The target is a thioesterase domain-containing protein from Alphaproteobacteria, possibly just one domain of it. Its site is a stretch of β-sheet and adjoining loops, where hydrophobic side chains lie among basic ones.

Target sequence: MDGGAENSSSSRLVETGEWAGWRTWQGMDPFEDQSGPFYFREDETGRVTCAFRAEPKHMNGGGFMHGGCMMTFADFCLFAIAWRDLAGSHAVTVSLNGEFVGPARPGDLITATGEVVRAGGALLFVRGLISTGSSPMLNFSGVIKRIRSR

Starting design, an 89-residue minibinder: SSRRRELDEDEFEDFIETMDEAKDGGFSARTLVSALFAFLNDGFPDDALESNPPFRRFAERADELLSDDGADSDEVFELIVEFAEDLLQ

The predicted pose of the binder on its target:
């Protein structure tokens, strides 16, 4: 393997199992190692889909997915959706906003799609929708900032 | 070895275009202000920004707008453009 787009920052390609062909930062992000695993992939047109399978650990006391889990996944999605625009550079979240519009339960497949609205020299504006099946869960948007002076 | 480098005219132009597209894409006034502060963080020493007269005028006007429920992102964008023009003069 050479250093092309496959060296995009720290994500790794999952080689076996249900998530074969997807990418993840598992093992590289202590908070997401605990709250995930979360995955993303890019299709042939360059569109990114993010996903994970809901588990009991993701639930609140009422048995529905915790809002904090949805926001953690939304933060992951900002970076995943923008991964090509980031091109392996480091970045930090500046803003993350969302409207909670639907629930999820253990076993549900959670997915997100979105777009980079603008990738500027310093800032990237990203938005998306988290869903389970055709049922929306969270509209989200955010801003991430490239880390340039290292 | 020193510094925060000064933001140049090309960087401000890119930033304004980015903000304009974000505004048209539905990002809120609060988000636009947050993006501005993150952008400026590289261009000013920490205490120099707070004493900058264009910035103080911007901050006072933006604070008033953000206190309004449903603050208008078009108005905040115009303030950001004014601020950028003041800095580049």
């Amino acid at each position: 393997m050479d250093g092309g787009a496959e060296n995009s920052s720290s994500s790794r390609l999952v080689e076996t199992g249900e998530w074969a062909g997807w990418r993840t930062w598992q093992g590289m992000d202590p908070f997401e190692d605990q709250s995930g695993p979360f995955y993303f992939r890019e299709d042939e047109t360059g569109r990114v889909t993010c996903a994970f399978r809901a588990e009991p650990k993701h639930m609140n006391g009422g048995g529905f997915m915790h809002g904090g889990c949805m926001m953690t996944f939304a933060d992951f999605c900002l970076f995943a959706i923008a991964w090509r625009d980031l091109a392996g550079s480091h970045a930090v979240t500046v803003s993350l906003n969302g409207e909670f519009v639907g629930p999820a339960r253990p076993g549900d497949l959670i997915t997100a799609t979105g777009e980079v609205v603008r990738a500027g020299g310093a800032l990237l504006f990203v938005r998306g929708l988290i869903s389970t099946g055709s049922s929306p869960m969270l509209n989200f948007s955010g801003v991430i900032k490239r880390i340039r002076s290292r | 070895s020193s510094r925060r480098r000064e933001l140049d005219e090309d960087e401000f132009e890119d930033f304004i275009e980015t903000m304009d597209e974000a505004k048209d894409g539905g990002f809120s006034a609060r988000t636009l202000v947050s993006a501005l502060f993150a952008f400026l963080n590289d261009g000013f020493p920490d205490d120099a920004l707070e004493s900058n007269p264009p910035f103080r005028r911007f901050a006072e006007r933006a604070d008033e707008l953000l206190s309004d429920d449903g603050a208008d992102s078009d108005e905040v964008f115009e303030l950001i453009v004014e601020f950028a023009e003041d800095l580049l003069q």

All structures are computed, and each effect reported rests on a model's assessment of the predicted interface, not on measurement.

The binder's Thr18, Met19, Ala22, Phe27 and Ala35 gather around target Phe125. Its Asp14, Glu17 and Glu21 pair with target Arg118, and its Asp42 with target Lys145. Mutations are made in the template, the best design so far.

Per the model, D14A/T18I/F27H/A38S probably lowers affinity sharply. Binder Ala14 gives up the salt bridge to target Arg118 and a hydrogen bond to the Gly121 backbone. The more polar His27 still meets target Phe125, but no longer Val117 or Ser141. Ile18 preserves the old packing and Ser38 adds a hydrogen bond to target Lys145, apparently too little to compensate.

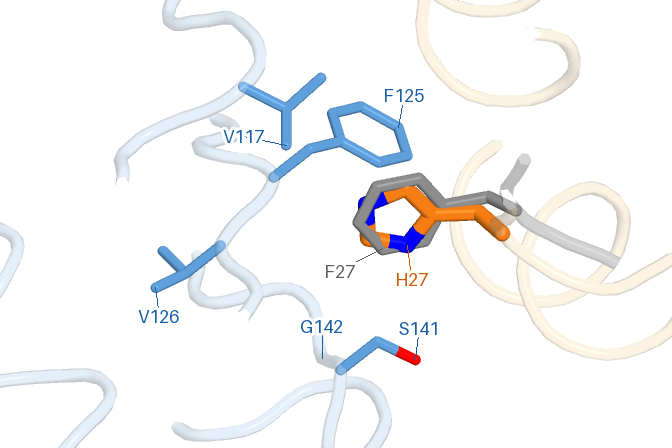
F27H near target Val117, Phe125 and Ser141, with the old side chain gray, the new one orange and target residues blue. Only one of the repeated predictions is pictured each time, with dashes for its possible hydrogen bonds; only those that persist from model to model count as bonds in the text.

Should the binder carry E17R/E21T/T31K/S34A, its predicted affinity falls steeply. The model cannot place this design reliably. It removes two acidic partners of target Arg118 and replaces the threonine bonded to target Asn97. Adding positive charge opposite a basic site is a plausible cause.

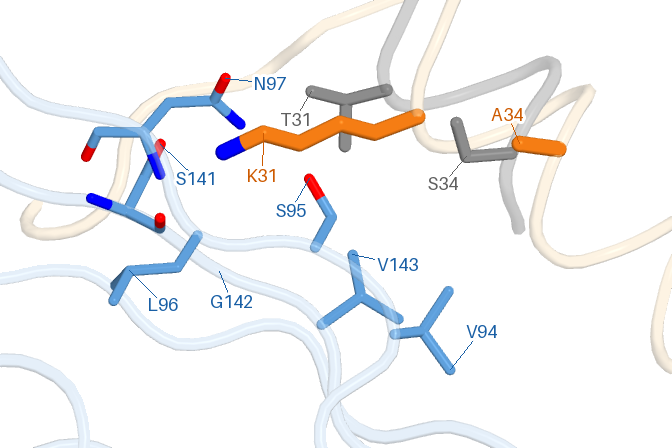
T31K/S34A laid onto the template's pose, near target Val94, Ser95 and Asn97.

Put simply, G25N is predicted to make the binder hold more tightly. Its backbone hydrogen bond to target Arg127 persists, and the new side chain rests against target Val117. That contact may help, as may replacing a flexible glycine within a helix. This design becomes the template.

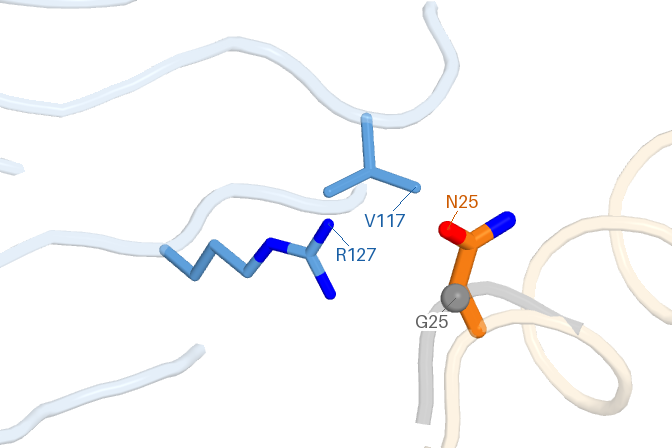
G25N beside target Val117 and Arg127.

The F27I/A38Y variant is expected to bind far worse. No trustworthy pose emerges. Isoleucine lacks the broad ring that lay across target Val117, Phe125 and Ser141, while tyrosine may be too large where alanine sat against target Val94. Either could be responsible.

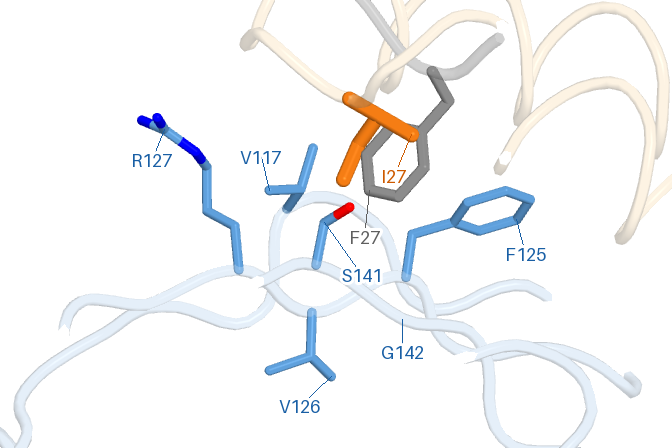
F27I with target Val117, Phe125 and Ser141.

What E21Q/A38E does in the model is lower affinity greatly. Binder Gln21 still lies against target Arg118 but loses the salt bridge, while Glu38 trades a backbone hydrogen bond to target Lys145 for a salt bridge. Binder Asp14 and Thr18 gain polar contacts with Arg118, so the contacts alone hardly explain so large a loss.

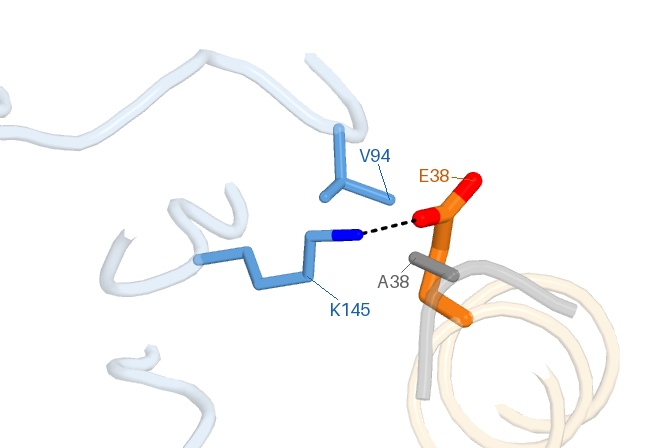
A38E next to target Val94 and Lys145.

According to the model, E11P/E17D/N25S/D42N probably lowers affinity. Binder Pro11 loses a salt bridge to target Arg148, the shorter Asp17 scarcely reaches target Arg118, and Asn42 offers target Lys145 only a neutral hydrogen bond. Ser25 keeps the backbone bond but leaves target Val117. Weaker charge pairing is a likely contributor.

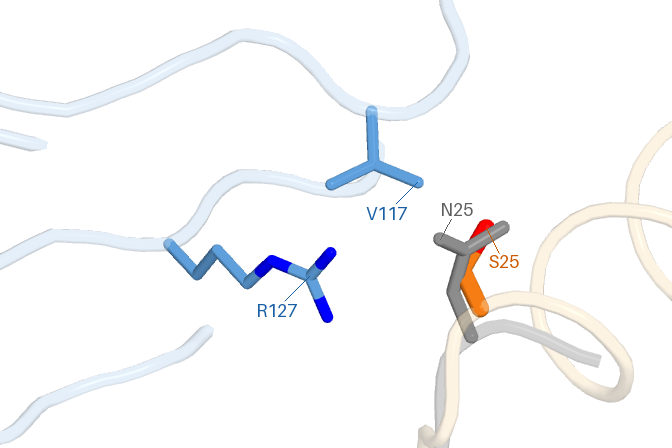
N25S beside target Val117 and Arg127.

With R3E, predicted affinity holds about steady. Neither residue at this binder loop position makes lasting contact with the target, which probably explains why reversing the charge matters so little. The template is unchanged.

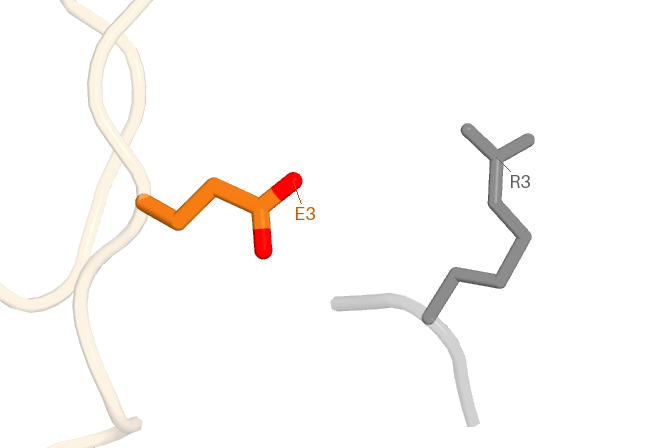
R3E, with the old binder laid onto the new pose and no target residue close enough to draw.

In short, R4K/E21V tightens the modelled binding. Binder position 4 stays clear of the target. Val21 retains the packing on target Arg118 without the salt bridge, and binder Glu11 loses its pairing with target Arg148. Valine may suit the hydrocarbon stem of arginine, although neither mutation is tested alone. Both are carried forward. Since the salt bridge at position 21 appears dispensable, suspicion for the E21Q/A38E result shifts toward Glu38.

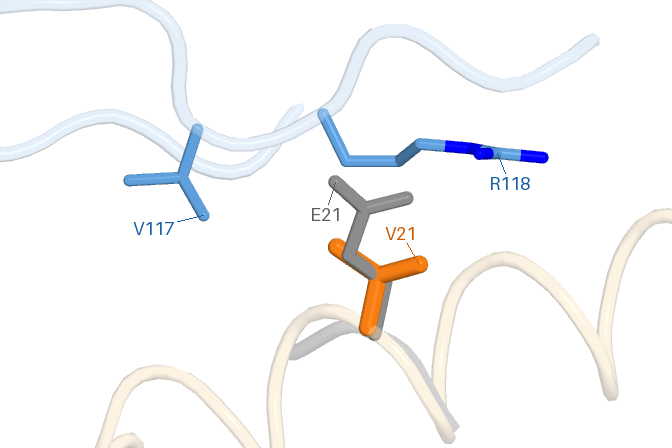
E21V with target Val117 and Arg118.

The L7V/E82Q variant is computed to bind about as well as the template. These positions, in a loop and the fifth helix of the binder, do not engage the target before or after. Neither mutation is kept.

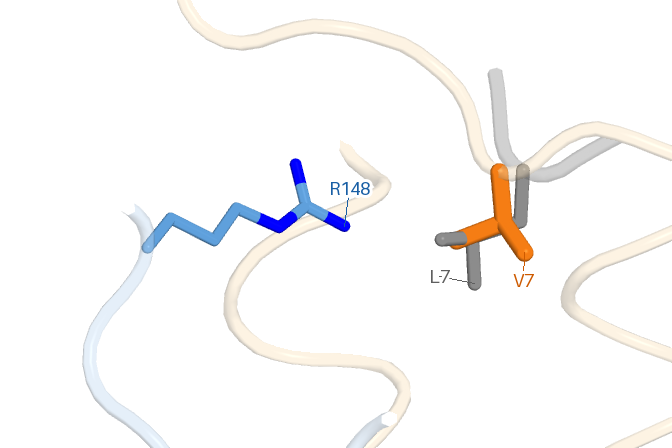
L7V near target Arg148.

The predicted effect of E17F/F27S/S34L/A38N is a large drop in affinity. The binding geometry becomes uncertain. The binder loses an acid facing target Arg118 and the aromatic ring on target Phe125, while gaining bulk at two positions near target Val94. Their shares of the loss cannot be separated.

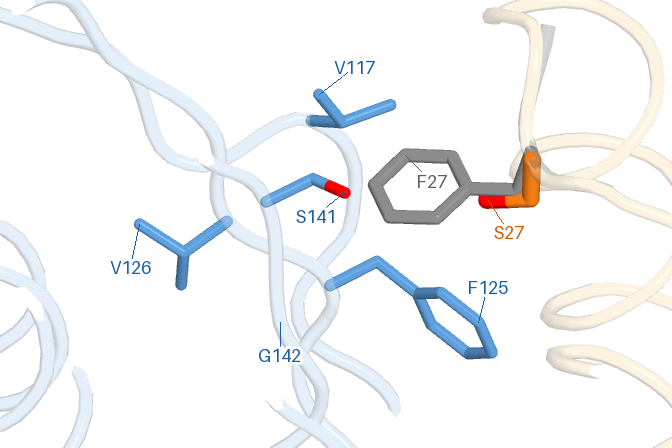
F27S laid onto the template's pose, near target Val117, Phe125 and Ser141.

By the model's estimate, T18Q probably lowers affinity. Glutamine keeps threonine's packing on target Arg118 and Phe125 and adds hydrogen bonds to the backbone of Arg118 and Leu123. However, binder Asp14 loses its bond to target Gly121, and binder Met19 leaves Phe125. The longer side chain seems to gain its bonds at the expense of its neighbours' fit.

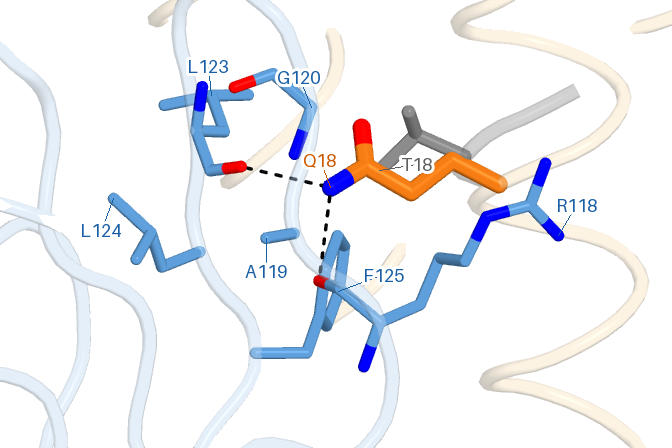
T18Q among target Arg118, Leu123 and Phe125.

Should the binder carry T31Q/F39Y, its affinity is expected to fall. Gln31 exchanges a hydrogen bond to target Asn97 for bonds to Ser95 and Ser141, while still touching Asn97. Tyr39 lies on target Ala122 as phenylalanine did. Binder Phe27 gains contact with target Val126, but binder Met19 again leaves Phe125, suggesting that the new polar bonds do not repay the disturbed packing.

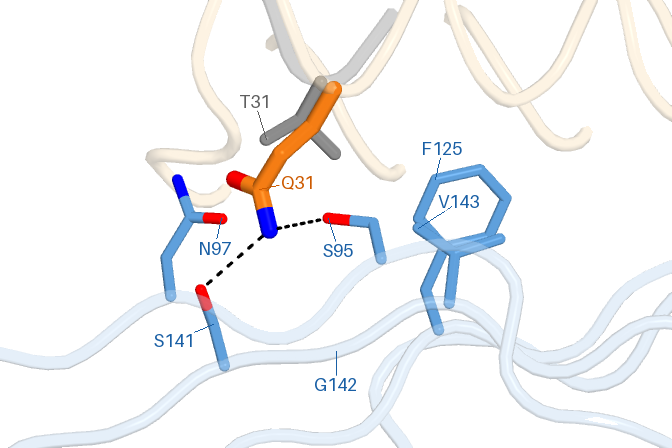
T31Q with target Ser95, Asn97 and Ser141.

Simply put, R5G/M19I/N25A/S34T makes for tighter predicted binding. Gly5 removes a binder arginine that lay close to the like-charged target Arg148. Ile19 maintains the packing on target Phe125, and Thr34 only grazes target Val94 and Ser95. Ala25 keeps the backbone bond to target Arg127 but drops the Val117 contact, which therefore looks optional. Relief of repulsion and alanine's preference for helices may both contribute. All four mutations enter the template.

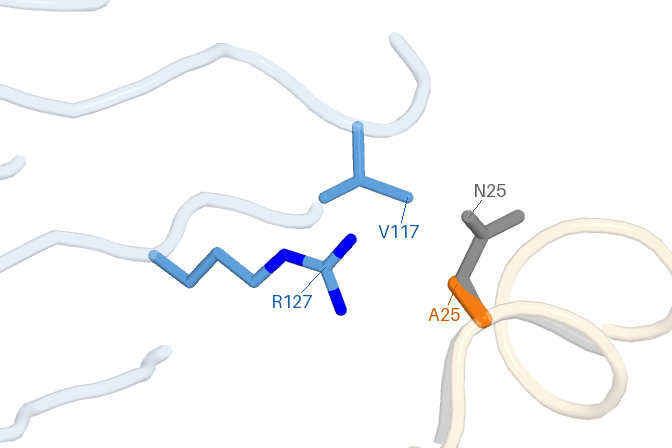
N25A beside target Val117 and Arg127.

The G43A variant binds about the same in the model. Binder position 43 stays off the target, and although Ala38 loses its backbone hydrogen bond to target Lys145, no clear cost follows. The template retains glycine.

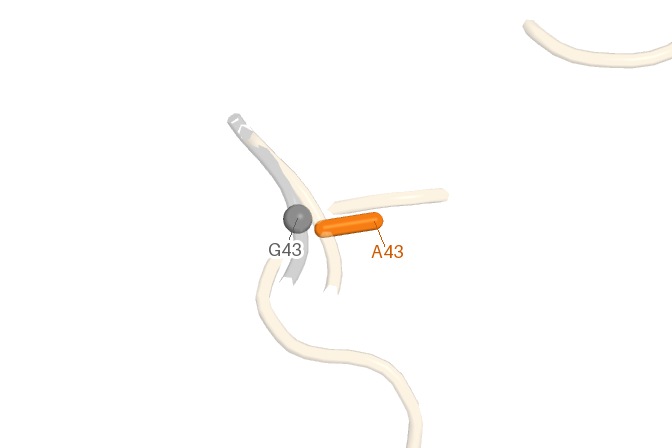
G43A, with no target residue close enough to draw.

What V21D/A22Y/F27L/A38Y does to predicted affinity is reduce it drastically. The model settles on no dependable arrangement. Tyrosines replace the small alanines against target Phe125 and Val94, leucine replaces the ring at binder position 27, and aspartate replaces the valine on target Arg118. Crowding and lost hydrophobic contact are both plausible.

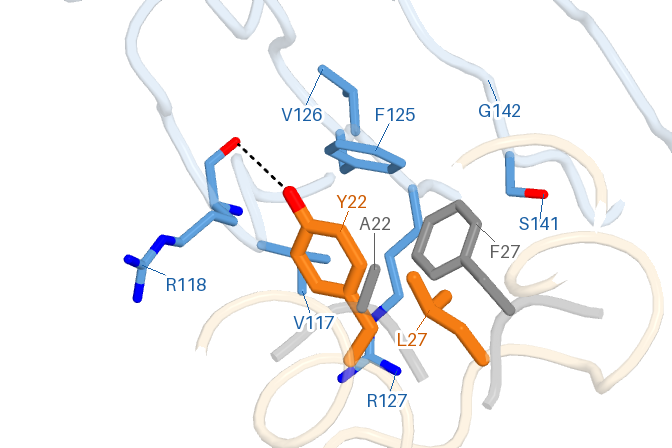
A22Y/F27L near target Val117, Arg118 and Phe125.

Per the model, L40V probably leaves affinity much as it is. Although it belongs to the binder's second helix, which meets the target, this position makes no persistent contact with either side chain. Leucine stays.

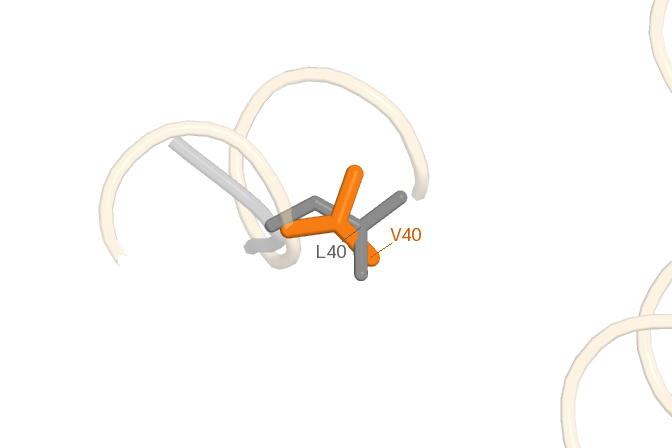
L40V, with no target residue close enough to draw.

With L7P/E11R/F27P/A35R, expected affinity falls far below the template's. No convincing complex is predicted. Arg11 puts a like charge where glutamate paired with target Arg148, Pro27 removes the aromatic contact, and Arg35 brings a long, charged side chain beside target Leu123 and Phe125. Any of these could disrupt the interface.

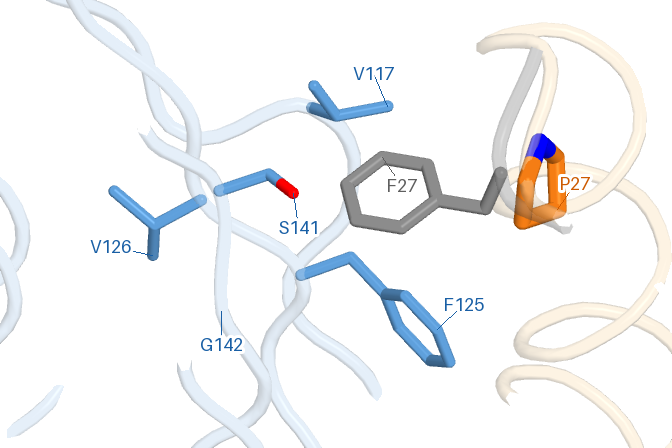
F27P laid onto the template's pose, near target Val117, Phe125 and Ser141.

The best design overall is therefore the starting binder with R4K/R5G/M19I/E21V/G25A/S34T. Its interface is modelled with confidence, and it is predicted to bind far better than the start.

Final sequence: SSRKGELDEDEFEDFIETIDVAKDAGFSARTLVTALFAFLNDGFPDDALESNPPFRRFAERADELLSDDGADSDEVFELIVEFAEDLLQ

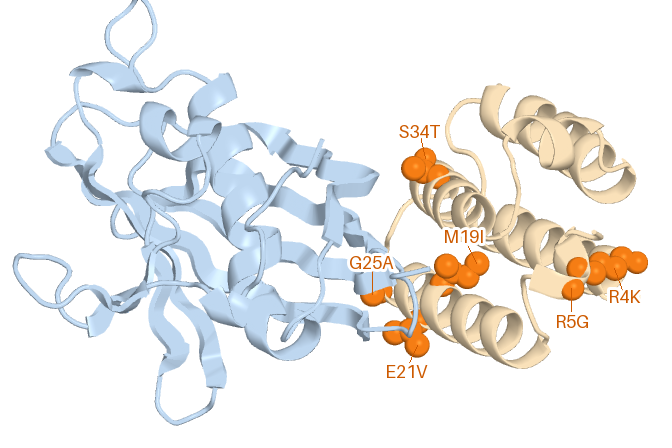
The final complex, with the target pale blue, the binder pale orange and side chains that differ from the start as orange spheres.

The predictions favor a close-fitting hydrophobic centre on target Phe125, formed by binder Thr18, Ile19, Ala22 and Phe27, with binder Phe15 and Phe39 covering target Leu123 and Ala122. Every design that replaces Phe27 or enlarges Ala38 fares far worse, though always with other mutations present. An aromatic ring at 27 and a small side chain at 38, against target Val94, are thus the safer choices. Valine suits position 21, and alanine serves at 25, where the backbone bonds to target Arg127.

Around this centre, the predictions favor acids: binder Glu11, Glu17 and Asp42 facing target Arg148, Arg118 and Lys145, with Asp14 bonded to the Gly121 backbone. They argue against positive charge near those basic residues, bulk in place of the interface alanines, and longer polar side chains that add hydrogen bonds while disturbing the packing on Phe125.